# Side-chain swaps at a nanobody interface with a DUF1059 protein

The target was a DUF1059 domain-containing protein from *Imtechella halotolerans*.

Target sequence: MGETKKPNIMGKMLLCRDLGFDCDGIIHAKTENEIIRIASEHAAEIHEVEELTSTMIAKIKSAIREEG

Starting nanobody, numbered sequentially rather than by an antibody scheme: DVQLVESGGGLVNPGGSLRLSCAASGRTDSIKSMGWFRQAPGKEREFVVAITWDGGTMDAVSLEGRFTISRDNAKNTVYLQINSLRPEDTAVYYCASRRRNTSGSLTSPSTYDYWGQGTLVTVSS

The two are predicted to dock like this:
């Protein structure tokens, strides 16, 4: 059984509230790109973010936490 | 063209656990995300948790991590593990699926194309 070196990066998480939204949501994913995708779709629909700017993407990236 | 069938509901004591299942059939290759919602009597349907094709999930801080979704791709089934059950968790629990890369929040019922008939969870008080 070989455990490769990444394994248990079980994941990353994002609290919607850390982006400044009044929202109870938590997102979990293995990769940063997946978190960005889920968060951007959520922000656009629920929080009426009209454009996902490079500033918003940087804010998402800086708010991601490692789990585990 | 996707059918969803929930199972596993029942009566449970406070503090107990249940595992609900949602088996998908039909055009399951079109499913991108699946989620669980619940509806208590007299209340609006409420988002519980969802999982994407890539394994990402979304839930809510207020649920305190008591609700965990998992997926068995070989069986086209998702599960909802509910721990530390409380009387306020009493509801009909619905499974829903979202085809293809539909825009919109995983928390929004309007983004889900197919719904199961629901399974009742009752937590005694």
């Amino acid at each position: 059984m070989g455990e490769t070196k990444k394994p248990n990066i079980m994941g990353k998480m994002l609290l919607c509230r850390d982006l400044g939204f009044d929202c109870d949501g938590i997102i979990h994913a293995k990769t940063e790109n997946e978190i960005i995708r889920i968060a951007s779709e959520h922000a656009a629909e629920i929080h009426e973010v009209e454009e996902l700017t490079s500033t918003m993407i940087a804010k998402i990236k800086s708010a991601i936490r490692e789990e585990g | 063209d996707v059918q969803l069938v929930e199972s596993g509901g029942g009566l449970v004591n406070p503090g107990g656990s249940l595992r609900l299942s949602c088996a998908a059939s039909g055009r399951t290759d079109s499913i991108k995300s699946m989620g669980w919602f619940r509806q208590a009597p007299g209340k609006e349907r409420e988002f519980v948790v969802a999982i994407t094709w890539d394994g990402g999930t979304m839930d809510a801080v207020s649920l305190e991590g008591r609700f965990t979704i998992s997926r068995d791709n070989a069986k086209n089934t998702v599960y909802l593990q509910i721990n530390s059950l409380r009387p306020e968790d009493t509801a009909v629990y619905y499974c829903a699926s979202r085809r293809r890369n539909t825009s919109g929040s995983l928390t929004s019922p309007s983004t889900y194309d197919y719904w199961g008939q629901g399974t009742l969870v009752t937590v005694s008080s």

All structures were computed, and every effect came from comparing predicted interfaces rather than from measurement.

## CDR3 and the target's glutamates

The first mutant carried arginine in place of Ser110, a binder residue in CDR3 that only grazed the target's Glu45. The modelled interaction got stronger. Arg110 lay against Glu45 and formed a salt bridge with it, suggesting that a long, positive side chain could reach a charge that serine had left largely unused. This mutant became the parent sequence, the basis for subsequent swaps and comparisons.

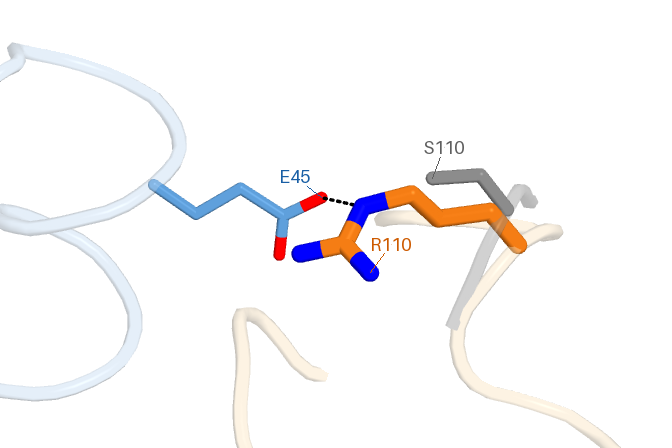
Arginine in place of Ser110 beside Glu45, with the old side chain in gray, the new one in orange and target residues in blue. Each close-up shows one of several predicted models, with close polar atoms joined by dashes; a bond that most other predictions lack is treated as absent in the text.

In the same loop, arginine was tried in place of Ser103, which brushed the target's Glu41. The prediction was essentially unchanged, and the swap was not kept. Arg103 remained in only marginal contact with Glu41, so proximity to an acidic residue did not guarantee a salt bridge.

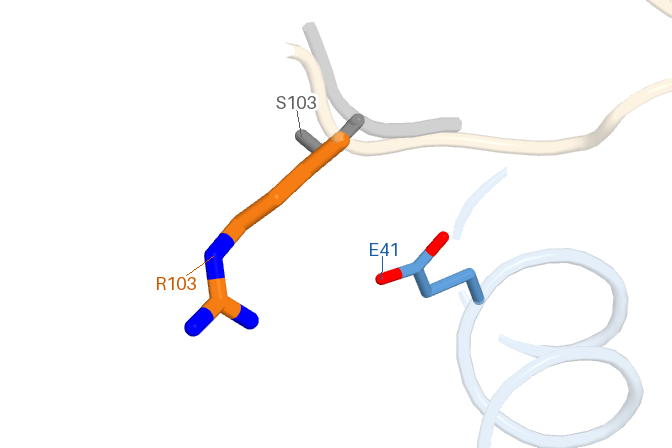
Arginine in place of Ser103, with the target's Glu41.

## The target's strand and neighboring helix

Asp59, in the binder's CDR2, made a backbone-to-backbone hydrogen bond with Ile26 on a strand of the target. With proline in place of Asp59, the mutant came out far behind in the prediction, and no reliable binding arrangement emerged. Proline lacks an amide hydrogen and restricts the backbone, either of which could have disrupted the pairing with the strand.

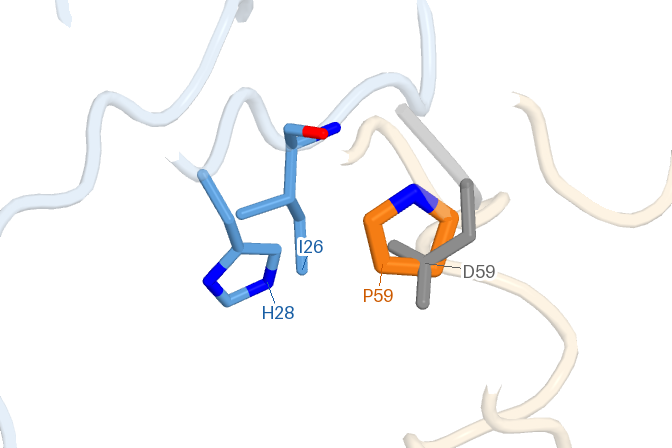
Proline in place of Asp59, with the target's Ile26 and His28.

Another CDR2 mutant had phenylalanine in place of Gly56, which lightly touched the target's His28, Ala29 and Ile38. The modelled interaction became much weaker, and the binder could not be placed with confidence. An aromatic ring probably found no room where the loop passed so close to both strand and helix.

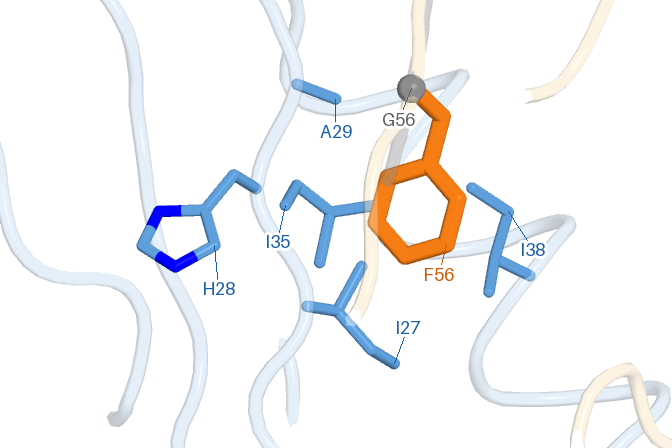
Phenylalanine in place of Gly56, overlaid on the parent's pose, with the target's Ile27, His28, Ala29, Ile35 and Ile38.

In CDR3, lysine was introduced in place of Ser108, which hydrogen-bonded to Glu45 on the target's helix. This mutant fell behind in the prediction. Lys108 rested against Glu45 and Ile46 but made neither the hydrogen bond nor a salt bridge, and the added packing apparently did not compensate for the loss of a short polar contact.

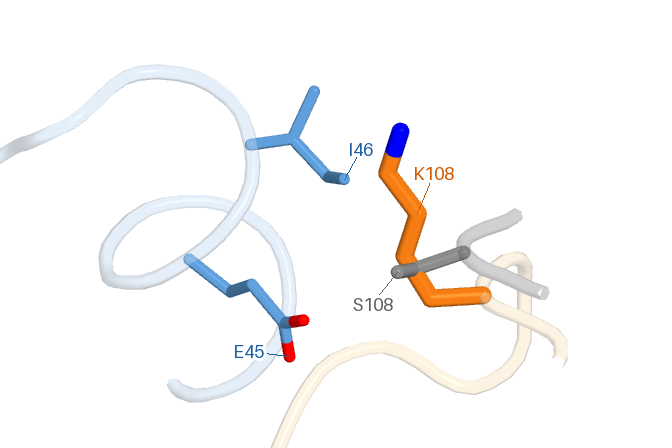
Lysine in place of Ser108, with the target's Glu45 and Ile46.

The binder's Thr57 paired through its backbone with that of the target's His28. Isoleucine in place of Thr57 left the predicted interaction about level, and the parent sequence was retained. Ile57 preserved the hydrogen bond and added packing against His28. Both amino acids branch at the β-carbon and favor extended backbones, which may explain why the exchange was tolerated.

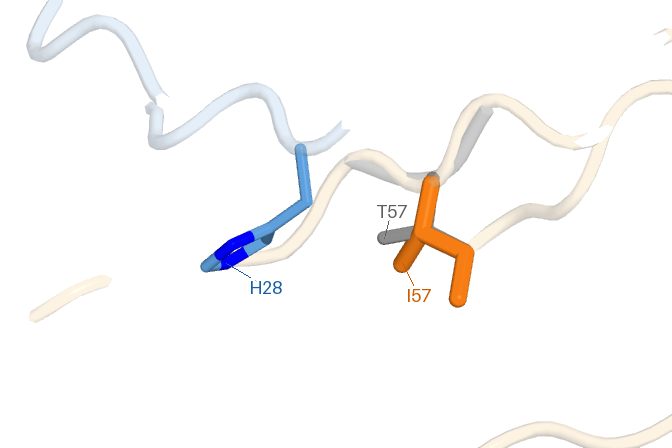
Isoleucine in place of Thr57, with the target's His28.

Next came leucine in place of Met58, a CDR2 side chain that nestled against Ile27 on the target's strand and His42 on its helix. The modelled interaction weakened sharply, leaving no dependable picture of the complex. Since leucine is also hydrophobic, shape was the likelier cause: methionine's flexible, unbranched chain may have fitted a space that a forked one could not.

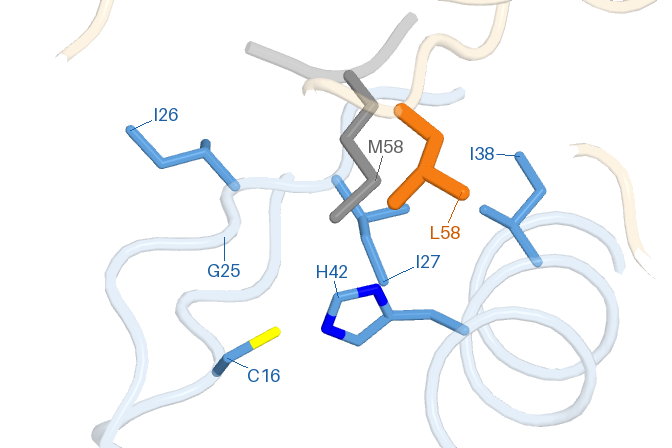
Leucine in place of Met58, with the target's Cys16, Gly25, Ile26, Ile27, Ile38 and His42.

The backbone partner of the target's His28 was varied again, with aspartate in place of Thr57. The mutant finished far behind in the prediction, and its position on the target was uncertain. Unlike threonine and isoleucine, aspartate is a poor strand former, and it may also have brought negative charge too near the target's Glu34.

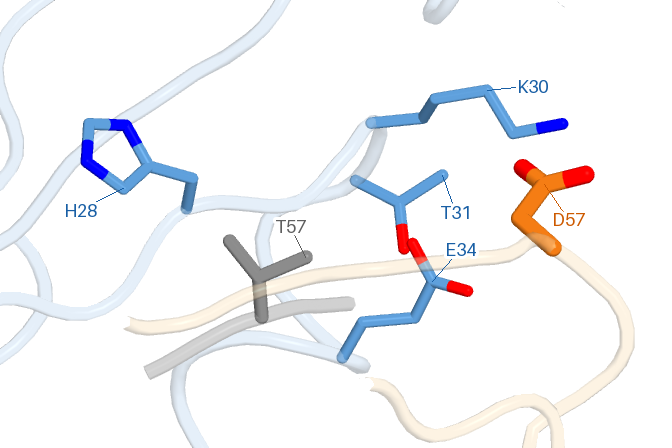
Aspartate in place of Thr57, overlaid on the parent's pose, with the target's His28, Lys30, Thr31 and Glu34.

Gly55 in CDR2 had no consistent contact with the target. Tryptophan in place of Gly55 made the modelled interaction much weaker, with no convincing complex. There was no lost contact to account for this, although the large ring may have disturbed the shape of the loop.

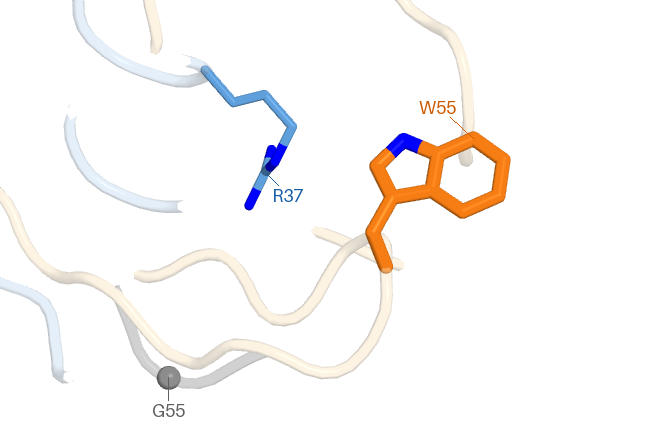
Tryptophan in place of Gly55, overlaid on the parent's pose, with the target's Arg37.

## The loops around Ser105 and Gly55

The binder's Ser105 sat snugly against His42, Glu45 and Ile46 of the target's helix, hydrogen-bonding to His42 and, through the backbone, to Glu45. Arginine in place of Ser105 put the mutant far behind in the prediction. No trustworthy arrangement was found, probably because the site was too confined for arginine, however suitable its charge.

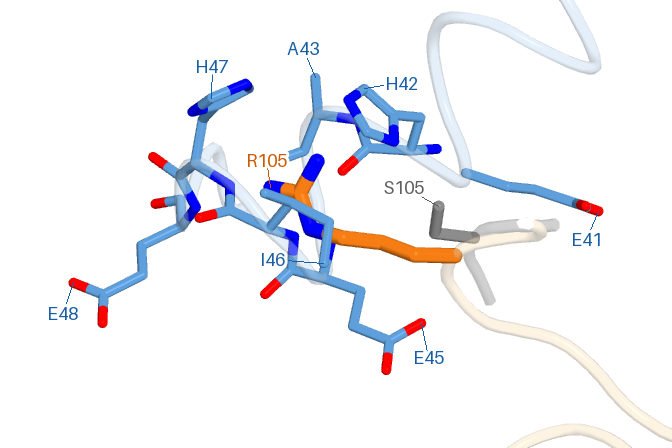
Arginine in place of Ser105, overlaid on the parent's pose, with target residues including Glu41, His42, Glu45 and Ile46.

Asparagine in place of Ser105 offered a smaller, neutral polar group to the same target residues. Here too the modelled interaction was far weaker and the binder's placement unresolved. The ability to hydrogen-bond seemed insufficient without serine's size and geometry.

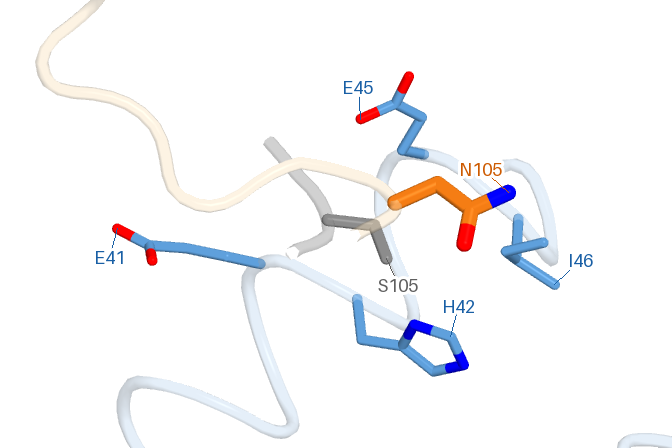
Asparagine in place of Ser105, with the target's Glu41, His42, Glu45 and Ile46.

The adjacent Gly104 skimmed the target's Glu41 and Glu45. With histidine in place of Gly104, the modelled interaction got weaker. His104 did press against Glu45, so the contacts did not explain the decline; the loop may have depended on glycine's conformational freedom.

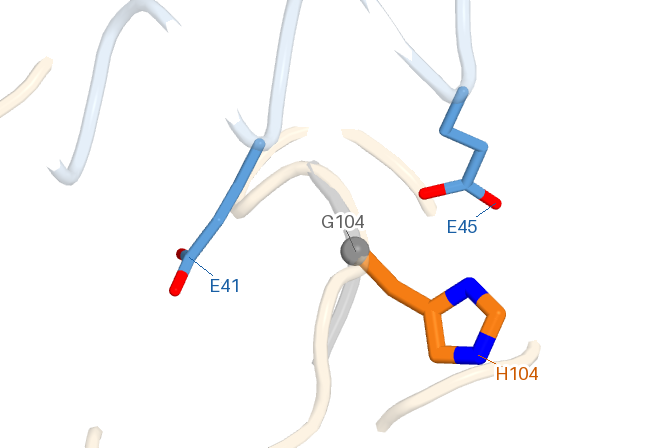
Histidine in place of Gly104, with the target's Glu41 and Glu45.

Back in CDR2, leucine was tried in place of Gly55, which lacked a steady partner on the target. The mutant drew roughly even in the prediction and was not carried forward. Leu55 made only glancing contact with the target's His28. Its tolerance showed that the position did not strictly require glycine.

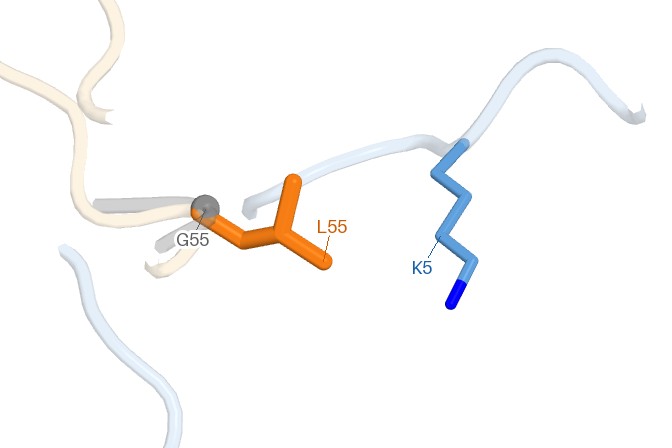
Leucine in place of Gly55, with the target's Lys5.

Arginine in place of Ser108 again altered the CDR3 residue that hydrogen-bonded to the target's Glu45. The result was a weaker modelled interaction. Arg108 packed against Glu45 and formed a salt bridge, but the bridge from Arg110 disappeared, as though the arginines competed for the same carboxylate. Together with the lysine mutant, this suggested that a short hydroxyl suited position 108 better than a long cation.

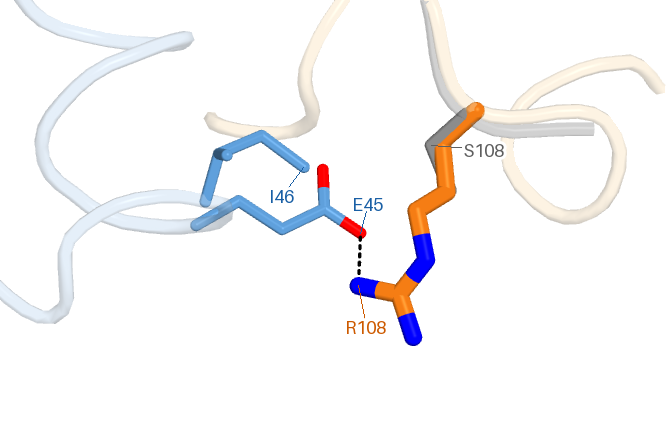
Arginine in place of Ser108, with the target's Glu45 and Ile46.

A further swap at the CDR2 glycine with no regular target contact put valine in place of Gly55. It trailed far behind in the prediction and yielded no well-defined complex. Size alone could not be responsible, because the larger leucine had been tolerated. Valine's branching near the backbone and tryptophan's rigid bulk may each have strained the loop, though the contacts offered no explanation.

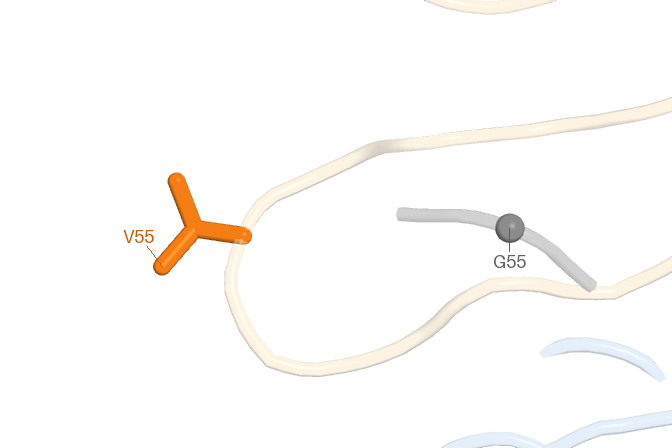
Valine in place of Gly55, overlaid on the parent's pose, with no target residue near enough to be drawn.

Isoleucine in place of Ser105 presented a hydrophobic side chain to the target's His42, Glu45 and Ile46. Predicted binding weakened greatly, and the binder had no assured position. Charged, polar and hydrophobic replacements had now fared alike, and all were larger than serine, pointing to a tight site that suited a small hydroxyl.

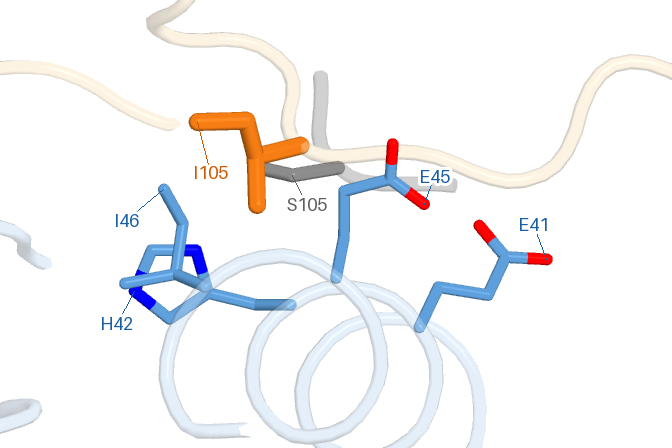
Isoleucine in place of Ser105, with the target's Glu41, His42, Glu45 and Ile46.

## The CDR2 side chains

In the parent sequence, Asp54 formed a salt bridge with the target's Arg37 while lying near the like-charged Glu34. Glutamate in place of Asp54 came out ahead in the prediction, and this mutant became the new parent sequence. Glu54 was still close to Glu34 and showed no bridge to Arg37 in this model, so the contacts did not account for the gain. The longer side chain may have given the carboxylate more freedom to settle between opposing charges.

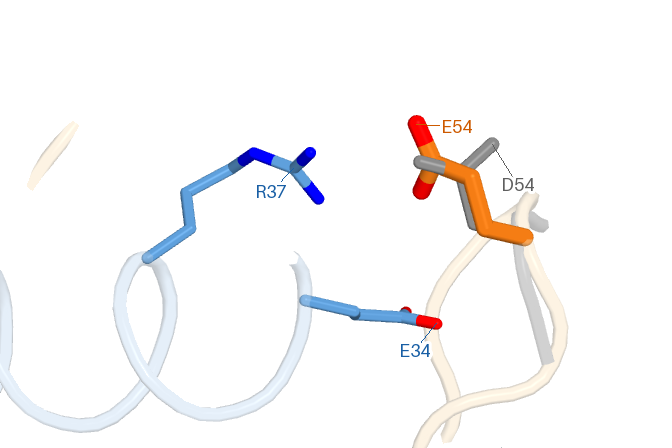
Glutamate in place of Asp54, with the target's Glu34 and Arg37.

Glycine in place of Asp59 removed the side chain from the residue whose backbone paired with the target's Ile26. The modelled interaction grew stronger, and the swap was carried forward. The backbone hydrogen bond survived, while the binder's Met58 gained packing against Ile38, and its framework residue Glu64 packed against Ile26 and hydrogen-bonded to His28. Removing the aspartate may have let the neighboring residues settle closer. The contrast with proline suggested that this position contributed mainly through its backbone.

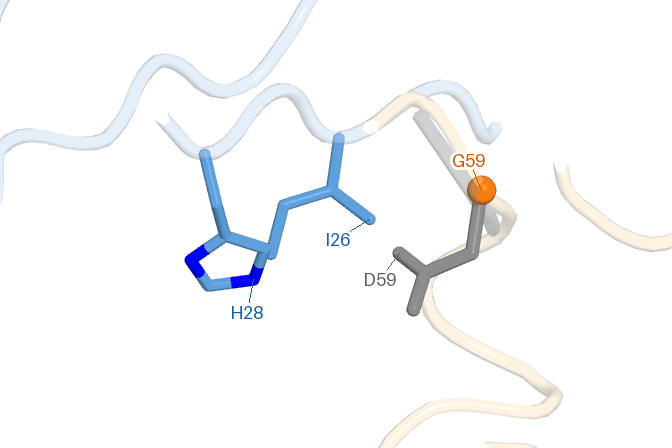
Glycine in place of Asp59, with the target's Ile26 and His28.

Lysine was then tried in place of Trp53, a CDR2 residue without persistent target contact. The predicted interaction scarcely moved, and tryptophan was retained. Lys53 also stayed clear of the target, which probably explained why so large a chemical change mattered so little.

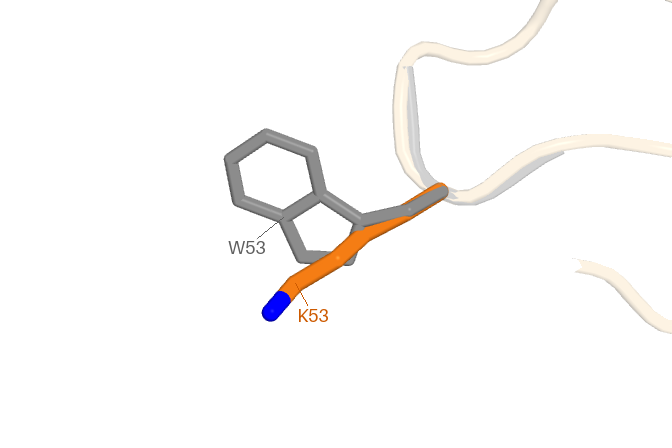
Lysine in place of Trp53, with no target residue near enough to be drawn.

## What the target favored in a binder

The best design combined Glu54, Gly59 and Arg110. It came out far ahead of the starting nanobody in the prediction, and its interface was modelled with confidence.

Final sequence: DVQLVESGGGLVNPGGSLRLSCAASGRTDSIKSMGWFRQAPGKEREFVVAITWEGGTMGAVSLEGRFTISRDNAKNTVYLQINSLRPEDTAVYYCASRRRNTSGSLTSPRTYDYWGQGTLVTVSS

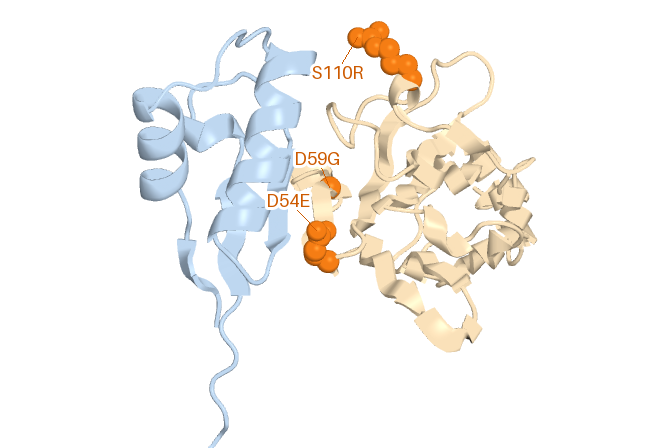
The final complex, with the target in pale blue, the binder in pale orange and side chains that differ from the start as orange spheres.

Along the target's strand, the predictions favored an intact backbone pairing: binder Thr57 with His28, Gly59 with Ile26, and Val61 with the adjoining loop residue Asp24. Threonine or isoleucine suited position 57, glycine did best at 59, and Met58 supplied flexible packing against the target's Ile27, Ile38 and His42. The framework residues Ser62 and Glu64 added hydrogen bonds to Asp24 and His28, respectively.

Against the helix, the predictions favored small serines at binder positions 105 and 108, with positive charge reaching Glu45 from position 110. Glutamate was preferred to aspartate at 54, and in the final model it did bridge to the target's Arg37. The binder's Arg98 paired with Glu41, Leu106 and Thr52 packed against Ile38, and Thr52 also hydrogen-bonded to Glu34, although none of these binder positions was varied.

The predictions argued against bulk at binder positions 56, 104 and 105, aspartate at 57, leucine at 58, proline at 59, valine or tryptophan at 55, and long cations at 108. Despite the target's acidic helix, added positive charge improved the modelled interaction only where it formed a salt bridge without displacing an existing one.